Scientist: The target is ribosome-binding factor A from Bradymonadales: MAHSKRGYKRSTRVAQQLHEVIAMLLLSDVDDPRVQKVQVISVEVSPDLTNAKIFYVMLDQREADPKTQAGLERIEGYLKHEIGKQLDLRYMPHLTFIYDESVERGRHMDELLSNLDIPEEDV

The starting design is a 68-residue minibinder: NPEIERVLFLMEETRRDFRQMVARMTRRAEEKGGREGEEIYARIRKLRRAFEKREREYERILRELRAQ

Co-folded model of the target and the binder:
């Protein structure tokens, strides 16, 4: 009978909902070319539900771009308005956009290690 | 080569997000029905057009990378 849903938290559920809505809005509802190449990778919501970190990359470059960051910050109000129409949140979190350098670095490093094929020679 | 692999990864992530968004929106449209359901289906068509545009952009970037 014991259910395996231990550790599921409200902040995780809100983060998943924000990820889906924000990704949808950026994909279909925003025409600013500085923002159109953004891809949301993940969303983290603080335990008190007051802050959401939106981690993103860009499809055509591997480095942060100040113009893209400014564009995202400029549309925060629009995004909050649309989120409020689609989600029933008790509080609207502040949205912080963060370029996800760890995805670029971690994935590249993992690929290098996989290509080296380091054998397990000890037995 | 790693630049091409990165773009292919991003394409697949976008496809996953798109499939999940469409599935969720379709279920909601069927639950609402009527005019509200029809409005959601219209939003799905708009989202699909945006997704197809993004796929063409990924393909363009891949062509440029392969030409280098």
């Amino acid at each position: 009978m014991a259910h395996s849903k231990r550790g599921y938290k409200r902040s995780t559920r809100v983060a998943q909902q924000l990820h889906e809505v924000i990704a949808m809005l950026l994909l279909s509802d925003v025409d600013d070319p500085r923002v159109q190449k953004v891809q949301v990778i993940s969303v983290e919501v603080s335990p008190d539900l007051t802050n959401a970190k939106i981690f993103y990359v860009m499809l055509d470059q591997r480095e942060a771009d100040p113009k893209t960051q400014a564009g995202l910050e400029r549309i925060e109000g629009y995004l909050k308005h649309e989120i409020g129409k689609q989600l029933d949140l008790r509080y609207m979190p502040h949205l912080t956009f963060i370029y996800d350098e760890s995805v670029e670095r971690g994935r590249h490093m993992d690929e290098l290690l996989s290509n080296l094929d380091i054998p397990e020679e000890d037995v | 080569n790693p630049e091409i692999e990165r773009v292919l990864f991003l394409m697949e992530e976008t496809r996953r997000d798109f499939r999940q968004m469409v599935a969720r929106m379709t279920r909601r449209a069927e639950e609402k029905g009527g005019r509200e359901g029809e409005e959601i289906y219209a939003r799905i068509r708009k989202l699909r057009r945006a997704f197809e545009k993004r796929e063409r952009e990924y393909e363009r970037i891949l062509r440029e990378l392969r030409a280098q």

How does it sit?

Colleague: Nothing here is measured; structures and outcomes alike are computed predictions. Two binder helices meet the target. On the first, R6 and R24 form salt bridges with target E104 and E20, and T14 hydrogen-bonds to target Q39. On the second, L47, A50, R54, Y58 and I61 lie along a hydrophobic stretch formed by target M24, L27 and L59.

Scientist: Binder F18 has no steady contact, while R54 rests against target L27 and L59 and hydrogen-bonds to the target's Q36 backbone. Is it correct to say that F18Y with R54K outperforms the start?

Colleague: No, predicted binding is on par, so the start remains the parent sequence. Y18 only grazes target M24. K54 loses target L59 but keeps L27 and the Q36 bond, suggesting that lysine covers much of arginine's role.

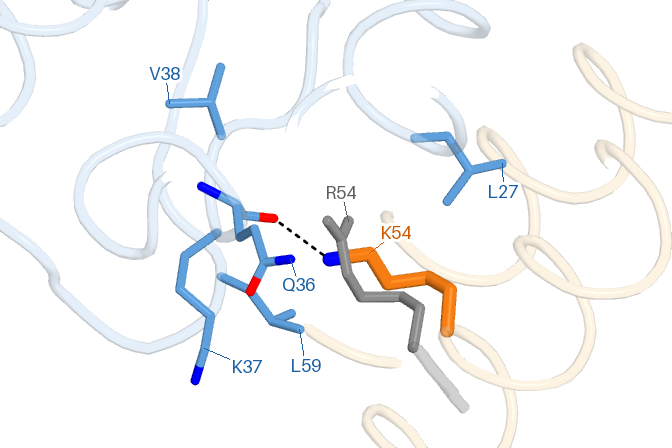
R54K near target L27, Q36 and L59, with the old side chain gray, the new one orange and target residues blue. Each close-up shows one of several predicted models, with close polar atoms joined by dashes; a bond that most other predictions lack is treated as absent in the text.

Scientist: Consider L47E, replacing a leucine that lies against target M24 and L27. Does it raise, lower or preserve binding?

Colleague: It lowers predicted binding sharply, and the binder can no longer be placed reliably. Burying a carboxylate against hydrophobic side chains is probably too costly.

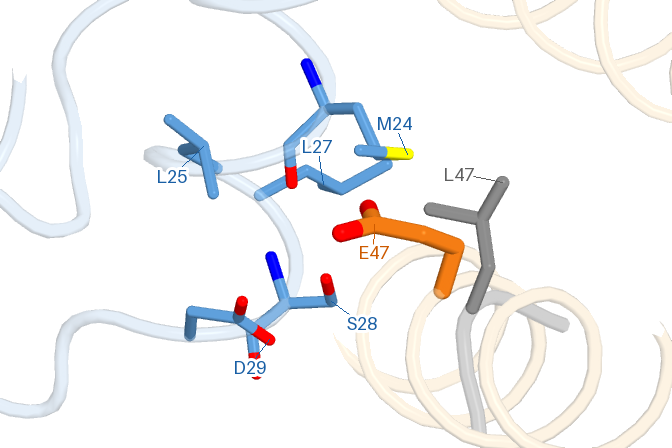
L47E laid onto the parent's pose, near target M24 and L27.

Scientist: Is R54Y, at the arginine touching target L27, Q36 and L59, an upgrade over the parent sequence?

Colleague: No, it's a predicted downgrade. Tyrosine keeps only target L27, which also trades its contact with binder L47 for one with binder F51. A rigid ring seems unable to reach the backbone as flexible arginine and lysine do.

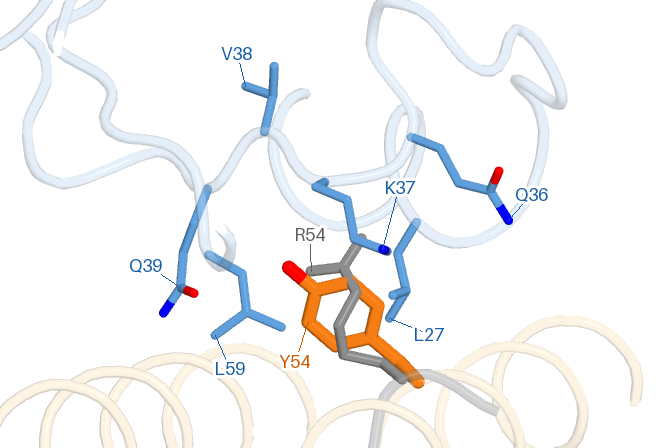
R54Y near target L27, Q36 and L59.

Scientist: Binder D17, on the first helix, just brushes target H19 and V40, and binder I61 touches target L59. Can I order D17L with I61M without worrying about losing binding?

Colleague: Yes, binding is predicted to improve, and this design becomes the parent sequence. L17 settles against target H19, E20 and A23, while M61 keeps target L59. Added packing and the removal of an acid near target E20 may both help, though neither mutation is tested alone.

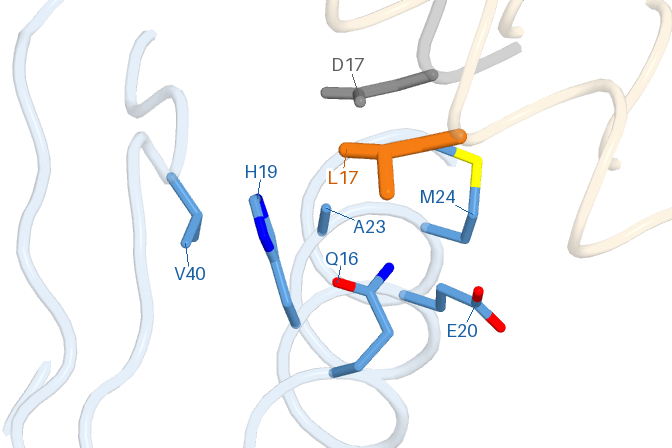
D17L near target H19, E20 and A23.

Scientist: Binder R6 pairs with target E104 and bonds to the target backbone at M58 and L59, despite lying against the target's positive R62. Binder L10 contacts target Q39. Does R6D with L10T outperform the parent sequence?

Colleague: No, it underperforms in the prediction. D6 forms salt bridges with target R62 and R105, and T10 touches target Q39 and L59. But the pose shifts, breaking binder E3's bridge to target R62 and binder Y58's bond to target Q39. The new charge pairs apparently don't cover the losses.

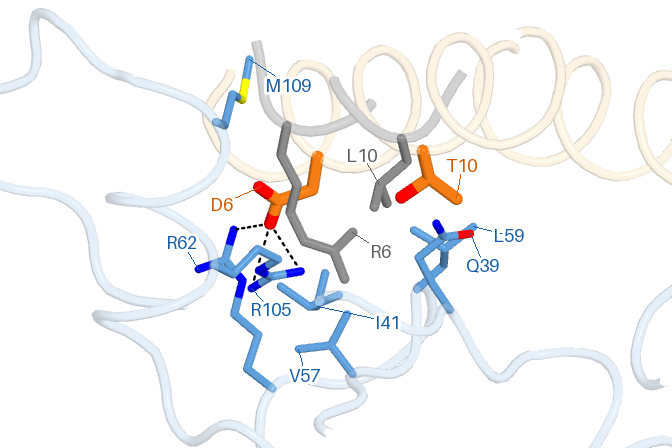
R6D and L10T near target Q39, L59, R62 and R105.

Scientist: Consider R6I with F18W, replacing that same arginine and a phenylalanine with no steady partner. Which way does binding go?

Colleague: Predicted binding falls. I6 touches only target V103, and W18 finds no lasting contact. Like aspartate, isoleucine cannot donate arginine's hydrogen bonds, which may explain both results.

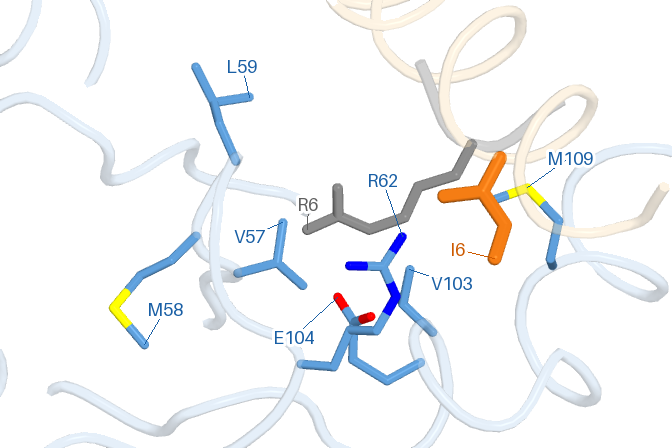
R6I near target M58, L59, V103 and E104.

Scientist: On the second helix, R43 skims target E82 and Q86, while Y58 bonds to target Q39 and leans on target L59. Is R43G with Y58F an upgrade?

Colleague: Yes, a large predicted upgrade, and both mutations carry forward. G43 has no steady contact, and F58 keeps target L59 without the hydrogen bond. Elsewhere, binder F18 now reaches target M24 and binder M21 gains contacts with target E20 and Q86, though binder L10 loses its backbone bond to target Q39. The first helix may seat better, but the credit can't be divided.

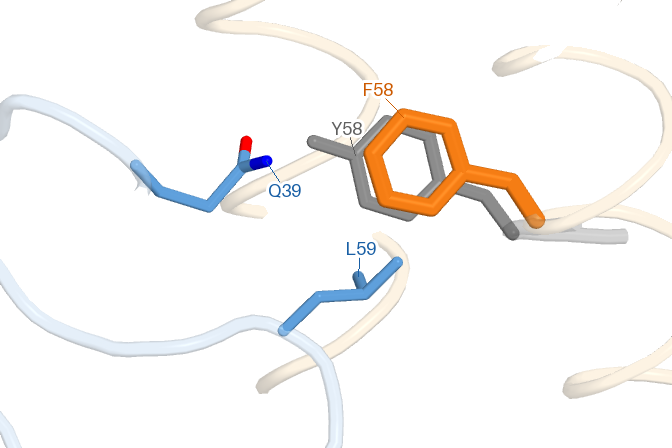
Y58F near target Q39 and L59.

Scientist: On the first helix, Q20 rests on target E20, and R28 bonds to the target's K85 backbone. Can I order Q20M with R28E without losing binding?

Colleague: No, predicted binding drops steeply. M20 still touches target E20, but E28 has no steady partner. Binder M21 loses its newly gained contacts, and binder R24 leaves target L87. In this parent sequence, the R28 bond may steady its neighbors.

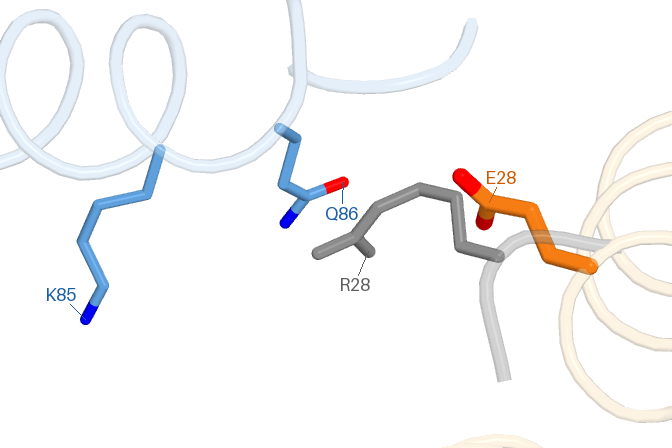
R28E near target K85 and Q86.

Scientist: Binder F18 touches target M24, and binder M21 sits among target E20, V21, M24 and Q86. Is it correct that F18I with M21Y outperforms the parent sequence?

Colleague: No, they are modelled as on par, so the parent stays. Both new residues keep those neighbors, and Y21 hydrogen-bonds to target Q86. Binder M25 and L47 gain packing while Q20 and R24 lose some, so the changes plausibly cancel.

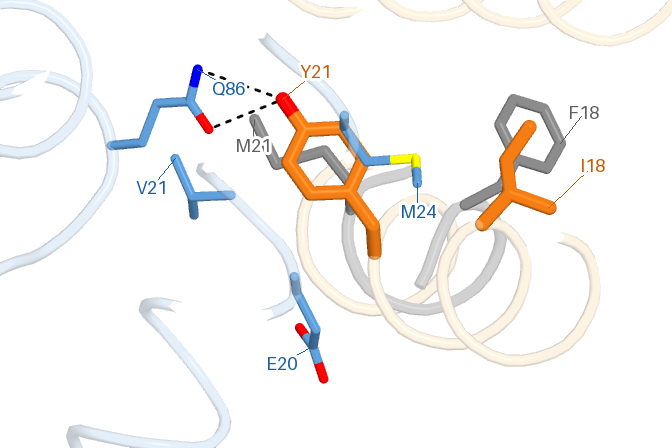
M21Y and F18I near target E20, V21, M24 and Q86.

Scientist: Consider R28M alone, at the arginine bonded to target K85. Does it raise, lower or preserve binding?

Colleague: It lowers computed binding greatly. Methionine merely brushes target K85 and Q86, while binder F18 leaves target M24 and binder M21 leaves target Q86. Length without a hydrogen-bond donor seems insufficient in this background.

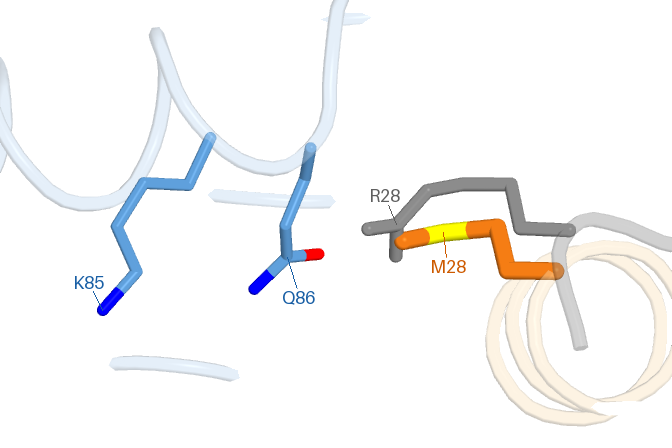
R28M near target K85 and Q86.

Scientist: Binder L17 lies against target H19 and E20, and binder R54 still meets target L27, Q36 and L59. Is L17T with R54L an upgrade?

Colleague: No, it's a severe predicted downgrade, with no dependable pose to inspect. Threonine offers less hydrophobic surface, and leucine cannot make arginine's hydrogen bond; either or both could be responsible.

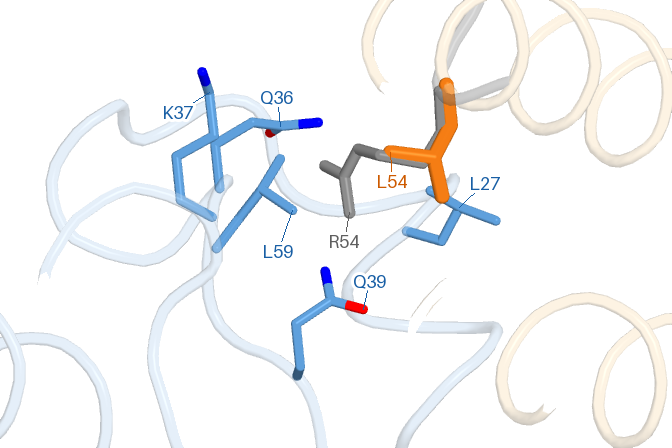
R54L laid onto the parent's pose, near target L27, Q36 and L59.

Scientist: Can I safely order R28Y, putting a ring where arginine bonds to the target's K85 backbone?

Colleague: No, binding is expected to fall a long way. Tyrosine makes no steady contact, and binder F18 and M21 again lose contacts. Its hydroxyl apparently cannot stand in for arginine here.

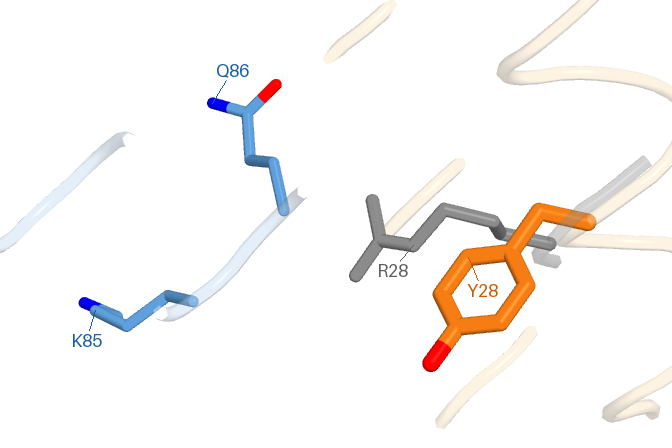
R28Y near target K85 and Q86.

Scientist: Binder P2, at the start of the first helix, has no steady contact. E57, on the second, forms a salt bridge with target K37 and touches target L59. Does P2K with E57W outperform the parent sequence?

Colleague: No, it is predicted to underperform. K2 stays unengaged, and W57 lies against target L59 and D60, leaving K37. Binder L10 regains its bond to target Q39, but binder F18 and M21 lose contacts. Bulk probably doesn't replace the charge pair.

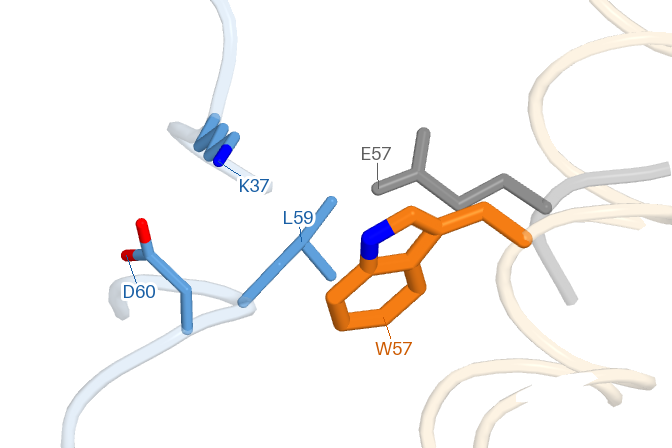
E57W near target K37, L59 and D60.

Scientist: Consider R24Y, where the arginine pairs with target E20 and rests on target L87. What happens to binding?

Colleague: Predicted binding drops heavily. Tyrosine keeps target L87 and bonds to the target's Q86 backbone, but the salt bridge goes, along with binder M21's backbone bond to target E20 and binder F18's packing. Losing the positive charge is a likely cause.

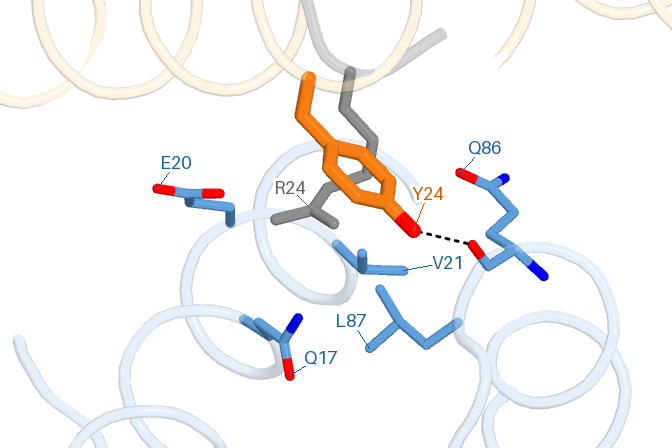
R24Y near target E20, Q86 and L87.

Scientist: Is R24A with A50T an upgrade? It replaces that same partner of target E20, plus an alanine against target L27 and S28.

Colleague: No, it's a large computed downgrade. T50 keeps alanine's contacts, but A24 holds none, the pose shifts, and binder F18, Q20 and M21 lose contacts. The missing salt bridge is again a suspect, though the bulkier threonine may contribute.

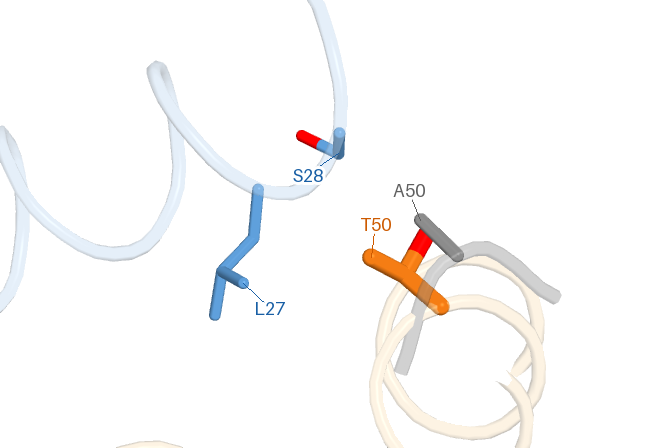
A50T near target L27 and S28.

Scientist: Binder E57 pairs with target K37, and both it and binder M61 touch target L59. Can I order E57Y with M61L without worry?

Colleague: No, predicted binding is far weaker. Y57 lies against target K37 and L59 without a salt bridge, and L61 hardly reaches target L59. Binder L10, F18 and M21 change as in the E57W design. Lost charge pairing and looser packing may add up.

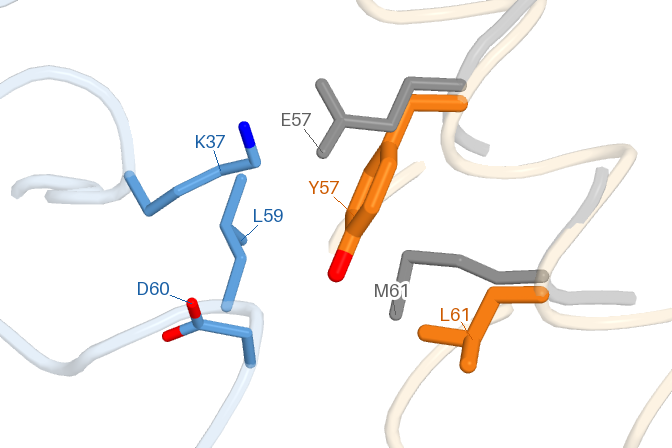
E57Y and M61L near target K37, L59 and D60.

Scientist: Is it correct that M21S, shrinking the residue among target E20, V21, M24 and Q86, outperforms the parent sequence?

Colleague: Correct, it does in the prediction, and becomes the new parent. Serine keeps only target E20, adding a side-chain hydrogen bond to the backbone one. Binder R24 trades packing against target L87 for a bond to target Q86. This polar network seems to outweigh the lost hydrophobic contact.

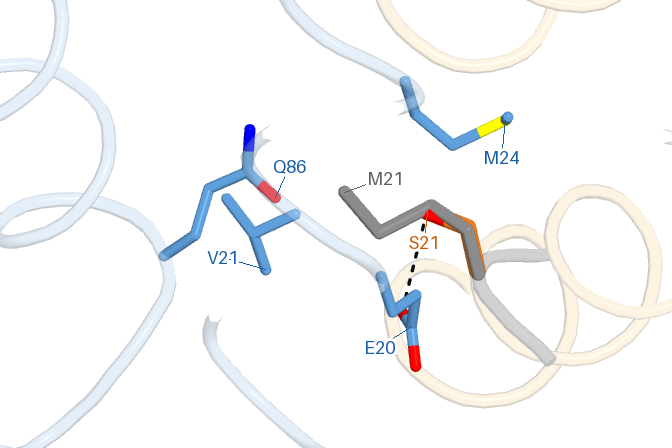
M21S near target E20, V21, M24 and Q86.

Scientist: Consider L10V with R24Q. Binder L10 touches target Q39, and R24 now engages target E20 and Q86. Is binding raised, lowered or preserved?

Colleague: Predicted binding is much lower. V10 touches target Q39 and L59, but Q24 only skims target E20 and L87. Binder R6 and S21 lose hydrogen bonding, and Q20 its packing. Although two mutations are involved, this fits target E20 needing a positive partner.

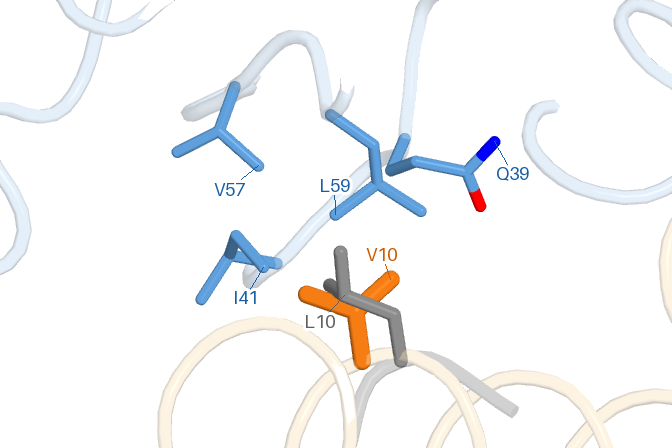
L10V near target Q39 and L59.

Scientist: Binder E13, on the first helix, grazes target H19. Binder R28 bonds to target K85 and now also pairs with target D88. Is E13S with R28E an upgrade?

Colleague: No, it's a predicted sideways move, so the parent stays. S13 brushes target L116, and E28 has no steady contact. The contacts don't explain why losing R28 is tolerated here; the accompanying S13 or S21 might matter.

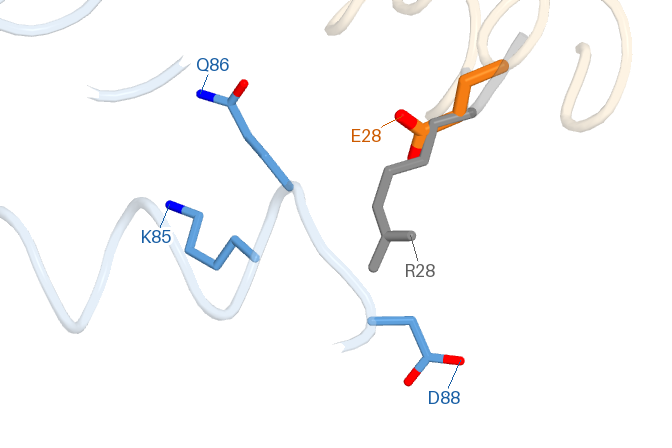
R28E near target K85, Q86 and D88.

Scientist: Which design ranks best overall?

Colleague: The one carrying D17L, M21S, R43G, Y58F and I61M, with a confidently modelled interface and far better predicted binding than the start: NPEIERVLFLMEETRRLFRQSVARMTRRAEEKGGREGEEIYAGIRKLRRAFEKREREFERMLRELRAQ

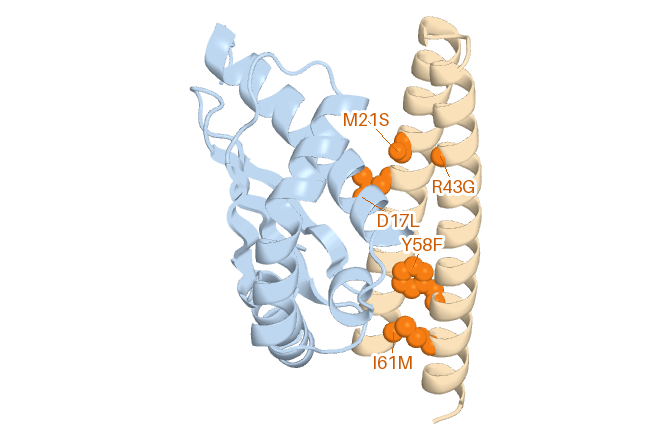
The final complex, with the target pale blue, the binder pale orange and side chains that differ from the start as orange spheres.

Scientist: What does this target want from a binder?

Colleague: The predictions favor hydrophobic packing bordered by specific polar contacts. Binder F18, L47 and A50 cover target M24, L27 and S28, binder F58 and M61 meet target L59, and binder L17 lies against target H19 and E20. Target E20 also favors arginine at binder position 24 and a small hydrogen-bonding serine at 21.

They also favor keeping binder R6 for target E104 and the nearby backbone, arginine or lysine at 54 for the target's Q36 backbone, and glutamate at 57 for target K37, though much of that evidence comes from paired mutations. Arginine is the safer choice at 28, but its value depends on context. They argue against an acid at 47, and against trading the charged side chains at 6, 24, 54 or 57 for aromatic or hydrophobic ones.